The target is the small subunit of acetolactate synthase, or possibly one domain of it.

Target sequence: MAVTKHTLVALVEDRPGVLNRVSSLFRRRNFNIESIAVGHTEQPNLSRMTIVVEGNDAKVEQVRKQLDKVIEVVKIVDITNDNPVARELALIKVKATASTRSEIIQIVDIFRANIVDVSPDSLIVEVTGDEEKVNSLMDLLRGFGIREIARTGSIALTRGGAGPLQVEEVKAPKQLPKPSIREAETPPDW

Starting minibinder sequence: DDDDDEEEKEEIKELIKELKRLAKKKGTEFAKKIFNLAEKQEKNKNKNPKHVIRALKYFIKLIKDQ

Predicted starting complex, target first:
């Protein structure tokens, strides 16, 4: 049973306690949560949670089903295999000496990241991109000494028009009770 | 332990060899900058080899995506 990274997207109502309910489900299942990112959506009173977890497929599907039962969770989808567009922002404070500053700037240029703060002994680097880009830049900068990192966690959308999250209820055919012999009067004694 | 280090060092050498080939093929200044930076990473013993390997694989992607 292979442990892989899964990206879950949940549309949730903006109400107190929703994050606590979601986090409690992950805690009880001992998931390794890589990140959770939350923000408002184009629909009023709905927020989008992008949750990246490590787990095997069966265990992750169990959590998805449990989250689907939470009343505030309007919809939750595992988009891992939908080739999503996924991006995050990271701020990296790195040690920079007179002898290393030029090399750090060259690295930042190659990654098309930005230097957003300069001090006598450090630089703050801003990078946006997918996980591979962000992690690769962080790995290179570790050799100079990283003082602190702040990461937003990934946010994600499915590509093109295929497979958007839908909040509309799928209309099911109405299933009326079949008329039974009951339309004749029931026996007096039952 | 030493066997793990030798496997990782060999992988780094192979990745740098591939980067050299790609940079020569592309011929751009961007590809040359990437190759030069990759060689610096191999020579820097202060870095974790697994981090270097990940970075070198990303460098290959950057050159190919030009």
């Amino acid at each position: 049973m292979a442990v892989t990274k899964h990206t879950l997207v949940a549309l949730v109502e903006d109400r107190p306690g929703v994050l606590n309910r979601v986090s409690s489900l992950f805690r009880r299942r001992n998931f390794n949560i890589e990140s959770i990112a939350v923000g408002h959506t184009e629909q009023p009173n709905l927020s989008r949670m992008t949750i990246v977890v490590e787990g095997n497929d069966a265990k992750v599907e169990q959590v998805r089903k449990q989250l689907d039962k939470v009343i505030e969770v309007v919809k939750i989808v595992d988009i891992t295999n939908d080739n999503p567009v996924a991006r995050e922002l990271a701020l990296i404070k790195v040690k920079a000496t007179a002898s290393t500053r030029s090399e750090i700037i060259q690295i930042v240029d190659i990654f098309r990241a930005n230097i957003v703060d300069v001090s006598p002994d450090s630089l703050i680097v801003e990078v946006t991109g997918d996980e591979e880009k962000v992690n690769s830049l962080m790995d290179l900068l570790r050799g100079f000494g990283i003082r602190e990192i702040a990461r937003t966690g990934s946010i994600a959308l499915t590509r093109g028009g295929a497979g958007p999250l839908q909040v509309e209820e799928v209309k099911a055919p109405k299933q009326l009770p079949k008329p039974s012999i009951r339309e004749a009067e029931t026996p007096p004694d039952w | 332990d030493d066997d793990d280090d030798e496997e990782e060092k060999e992988e780094i050498k192979e990745l740098i060899k591939e980067l050299k080939r790609l940079a020569k093929k592309k011929g751009t200044e961007f590809a040359k900058k990437i190759f030069n930076l990759a060689e610096k990473q191999e020579k820097n013993k202060n870095k974790n080899p697994k981090h270097v390997i990940r970075a070198l694989k990303y460098f290959i992607k950057l050159i190919k995506d030009q």

Every structure and binding outcome here is predicted, and none is measured.

What does Lys47Arg/Phe59Arg do to the starting binder? Computed binding goes down. In the parent sequence, loop residue Lys47 hydrogen-bonds to the backbone of target Leu140, while Phe59 in helix 3 rests against target Phe111 and Leu140. The mutant cannot be placed reliably, so its contacts are unknown. A charge in that greasy patch may be costly, but either replacement could be responsible.

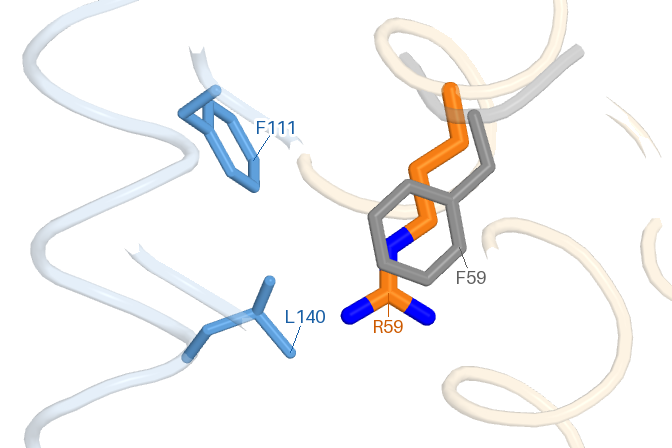
Phe59Arg beside target Phe111 and Leu140, with the old side chain gray, the new one orange and target residues blue. Only one of the repeated predictions is pictured each time, with dashes for its possible hydrogen bonds; the text counts only contacts that most of the models share.

How does Lys47Glu/Leu62Tyr fare? Computed binding drops, and the predicted placement is uncertain. One replacement reverses a charge near the target's acidic Asp139, which could cause repulsion. The other enlarges a helix 3 residue that only grazes target Ile110. Their effects cannot be separated.

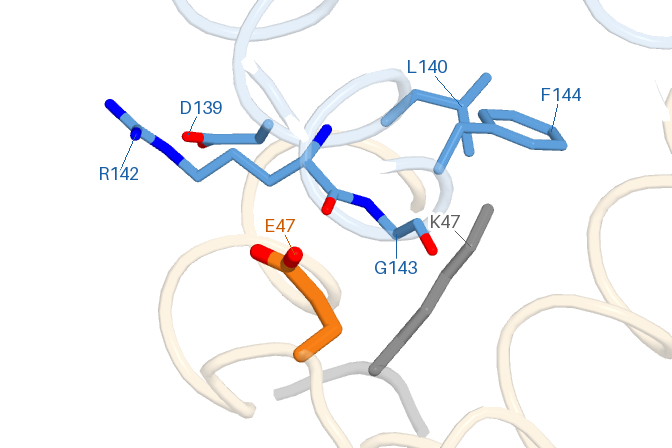
Lys47Glu with target Asp139, Leu140, Arg142, Gly143 and Phe144.

What follows from Glu6Ala/Phe30Tyr? Computed binding goes up, and this mutant becomes the parent sequence. Position 6 in helix 1 makes no lasting target contact with either side chain. In helix 2, Phe30 lies against target Ile110; Tyr30 keeps that contact, reaches target Arg112 and hydrogen-bonds to the Ile110 backbone. The added hydroxyl is a plausible cause, though it is not tested alone.

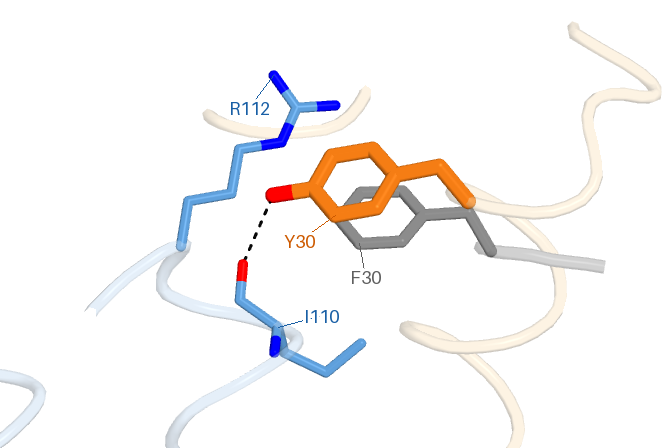
Phe30Tyr with target Ile110 and Arg112.

What happens with Tyr30His? Computed binding goes down. Histidine still touches target Ile110 but loses the backbone hydrogen bond and the Arg112 contact, probably because it is shorter. Elsewhere, binder Lys40 trades its hydrogen bond to target Gln106 for contact with Glu103.

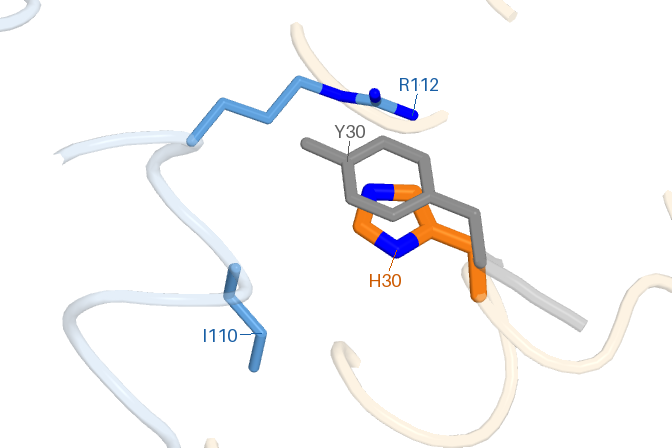
Tyr30His with target Ile110 and Arg112.

Where does Tyr30Lys/Phe59Tyr lead? Computed binding falls sharply, with no dependable model of the complex. Lysine removes the binder's ring from beside target Ile110 and brings a positive charge near Arg112. Tyr59 adds a hydroxyl where phenylalanine meets the target's nonpolar Ile110, Phe111 and Leu140. Either could be unfavorable.

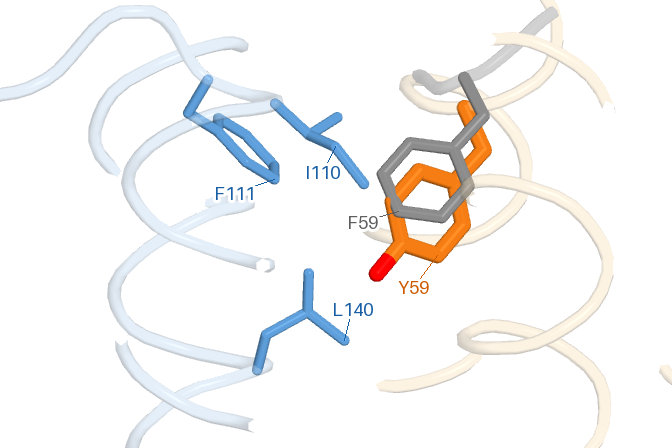
Phe59Tyr with target Ile110, Phe111 and Leu140.

What about Lys33Thr/Ile34Thr in helix 2? Computed binding goes far down. In the parent sequence, Lys33 forms a salt bridge with target Asp109, and Ile34 leans on target Ile110. The mutant's position is unresolved, but threonine lacks the charge of one and some of the nonpolar bulk of the other. It also tends to destabilize helices.

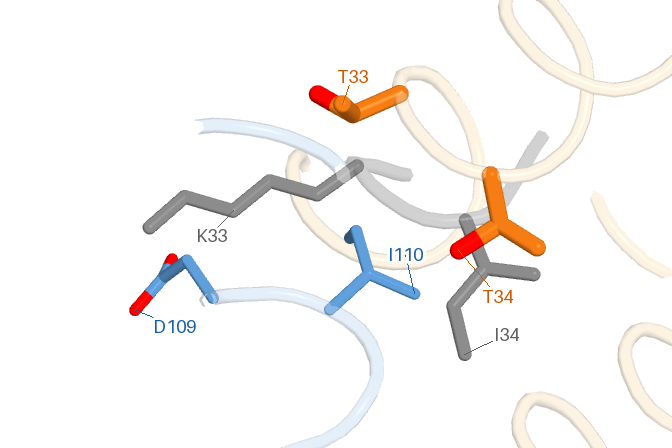
Lys33Thr/Ile34Thr with target Asp109 and Ile110.

How does the binder respond to Leu37Ile? Computed binding is essentially unchanged, so the parent sequence stays. Both isomers sit against target Ile107 and Ile110, and isoleucine also touches Gln106, while binder Lys40 loses its hydrogen bond to that glutamine. This helix 2 position seems to accept either nonpolar shape.

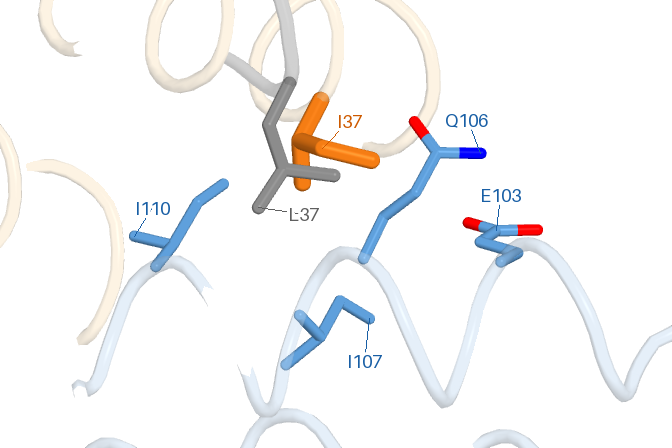
Leu37Ile with target Glu103, Gln106, Ile107 and Ile110.

What is the effect of Gln41Leu, further along helix 2? Computed binding rises, and the replacement is carried forward. Glutamine hydrogen-bonds to target Glu103 and touches Leu140, whereas leucine keeps only the Leu140 contact. A nonpolar partner for Leu140 appears to be worth more than the lost bond. The surroundings shift too: binder His51 gains a hydrogen bond to the backbone of target Asp139, and binder Phe59 loses contact with Leu140.

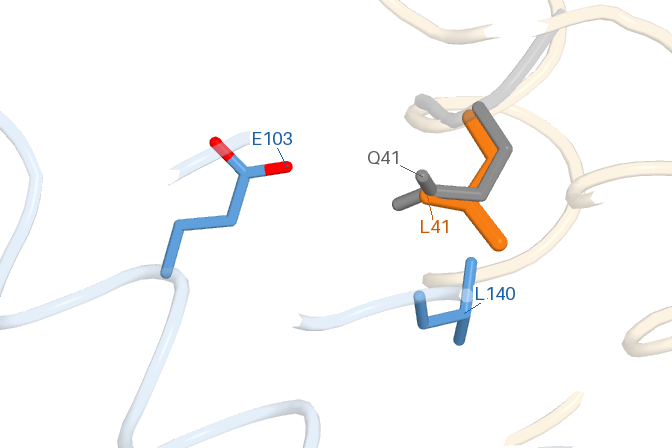
Gln41Leu with target Glu103 and Leu140.

What comes of Leu37Gln/Leu62Asn? Computed binding declines. Gln37 keeps leucine's contacts with target Ile107 and Ile110 and adds a hydrogen bond to Glu103, while position 62 still only brushes Ile110. However, binder Lys47 loses the salt bridge it makes with Glu103 in the parent sequence. A polar amide may be a poor match for the two isoleucines, although Asn62 could also contribute.

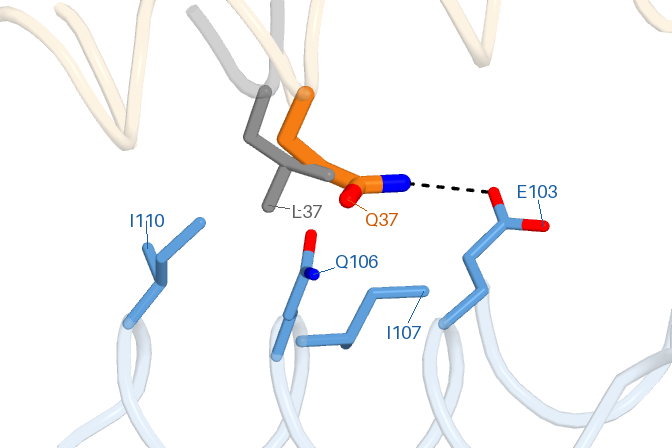
Leu37Gln with target Glu103, Gln106, Ile107 and Ile110.

How does Tyr30Trp/Asn44Ile turn out? Computed binding goes down steeply. Tryptophan retains the contacts with target Ile110 and Arg112 but not tyrosine's backbone hydrogen bond. In the binder's loop, Asn44 hardly meets target Glu103, whereas Ile44 presses against it, and the salt bridge from binder Lys47 disappears. Both replacements may leave polar target groups without partners.

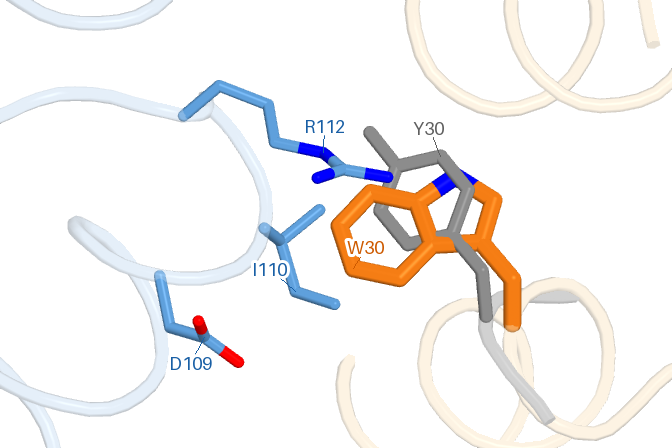
Tyr30Trp with target Asp109, Ile110 and Arg112.

What does Glu10Ala do in helix 1? Computed binding holds level, and the replacement is not kept. Neither side chain engages the target consistently, which fits the result. Binder Lys47 picks up a contact with target Phe144 without evident benefit.

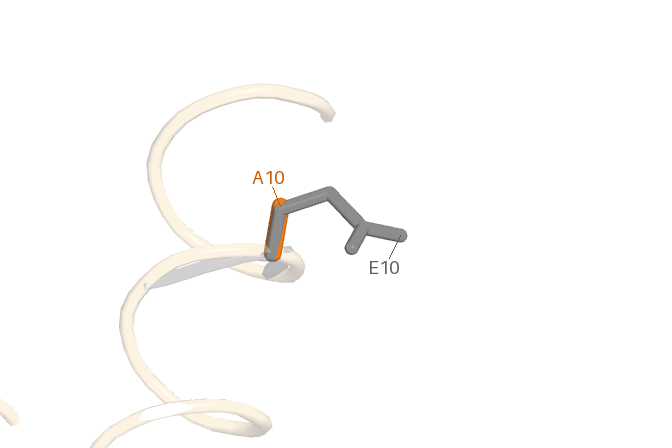
Glu10Ala, with the old binder laid onto the new pose and no target residue close enough to draw.

What results from Lys33Arg/Lys47Ile? Computed binding goes up by a large margin, making this the new parent sequence. Arg33 preserves the salt bridge to target Asp109. Ile47 gives up lysine's salt bridge to target Glu103 and settles against Leu140 and Phe144, while binder Asn44 now hydrogen-bonds to Glu103. Binder Leu37 and Leu41 also reach target Gln106 and Ile107, respectively. Fuller coverage of the nonpolar surface may explain the gain, but neither replacement is tested separately.

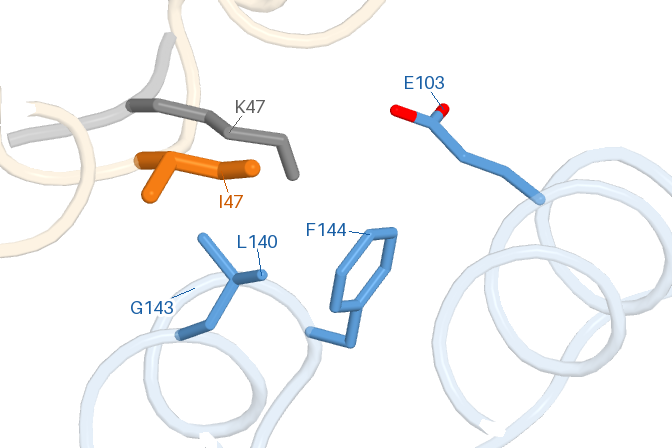
Lys47Ile with target Glu103, Leu140, Gly143 and Phe144.

And Glu7Arg/Lys40Arg? Computed binding stays about the same, and the parent sequence stands. Position 7 in helix 1 has no persistent target contact before or after. In helix 2, Arg40 hydrogen-bonds to target Gln106 just as lysine does, so the two seem to fill the same role.

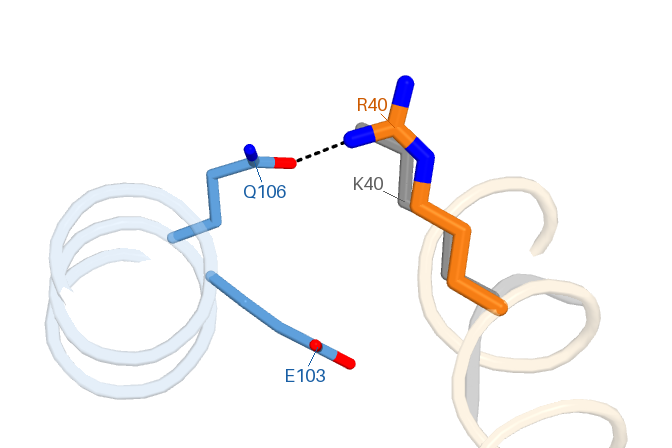
Lys40Arg with target Glu103 and Gln106.

What happens when helix 3 takes Arg54Met/Tyr58Phe? Computed binding goes down. Methionine loses arginine's salt bridge to target Asp139 and its contact with Asn135, keeping only Ser136. Phe58 stays against target Phe111, Glu132 and Lys133 but, unlike tyrosine, misses Ser136. This polar part of the target seems to prefer polar partners, though the loss cannot be assigned to one replacement.

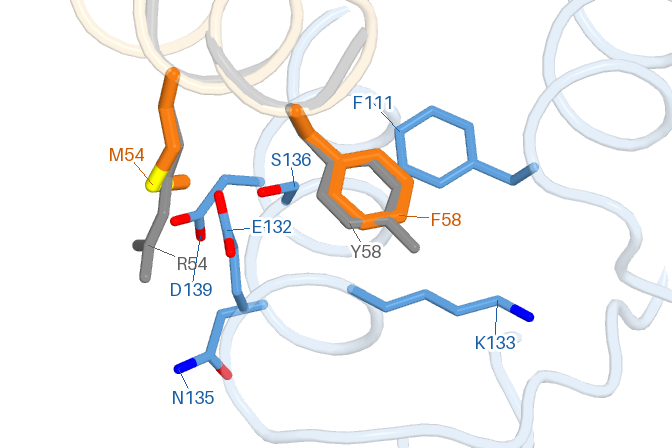
Arg54Met/Tyr58Phe with target Phe111, Glu132, Lys133, Asn135, Ser136 and Asp139.

How does Glu10Ala/Val52Lys compare? Computed binding shows no real change, so neither replacement is adopted. Position 10 again stays clear of the target. Val52 in helix 3 only skims target Leu140, and lysine makes no regular contact, so there is apparently little to lose here.

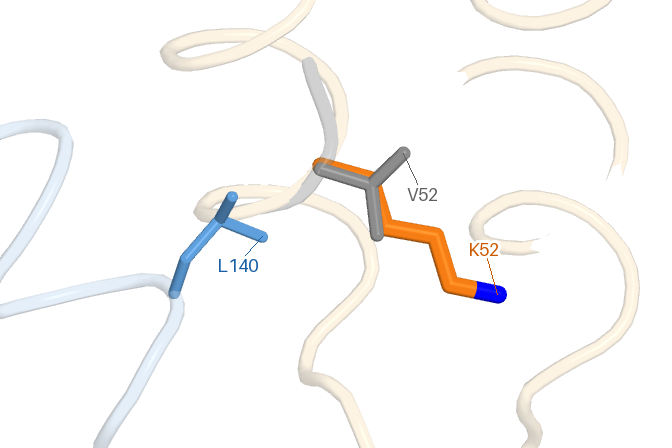
Val52Lys with target Leu140.

The best design overall carries Glu6Ala/Phe30Tyr/Lys33Arg/Gln41Leu/Lys47Ile. Its computed binding is far above that of the start, and its interface is predicted with confidence.

Final sequence: DDDDDAEEKEEIKELIKELKRLAKKKGTEYAKRIFNLAEKLEKNKNINPKHVIRALKYFIKLIKDQ

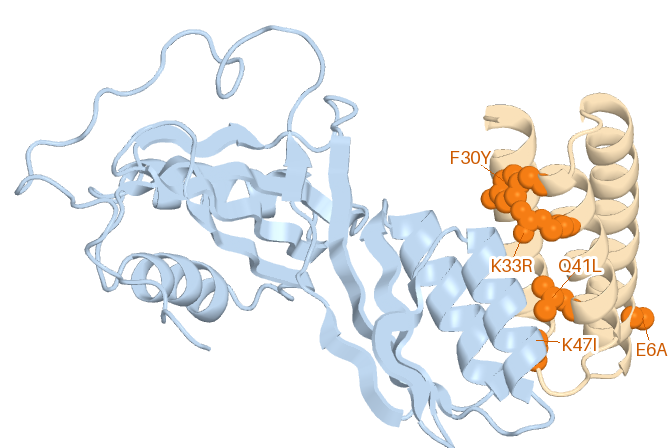
The whole final complex, with the target pale blue, the binder pale orange and side chains that differ from the start as orange spheres.

The predictions favor a binder that covers the target's Ile107, Ile110, Phe111, Leu140 and Phe144 with nonpolar side chains. Binder Ile34, Leu37, Leu41, Ile47, Ala55 and Phe59 do this, and isoleucine serves about as well at 37. At position 30 they favor tyrosine, which both lies against target Ile110 and bonds to its backbone.

Around this core, the favored design pairs positive side chains with target acids: Arg33 with Asp109, Arg54 with Asp139 and Lys61 with Asp130. Binder Lys40, Asn44 and His51 hydrogen-bond to target Gln106, Glu103 and the Asp139 backbone, respectively, while binder Tyr58 spans target Phe111 and its polar neighbors.

The predictions argue against replacing binder Tyr30 and, less directly because those mutants carry paired replacements, against polar or charged groups at 34, 37 and 59 or stripping the polar groups from 33, 44, 54 and 58. They also suggest that a hydrogen bond can be worth giving up when a nonpolar side chain better suits the surface beneath it.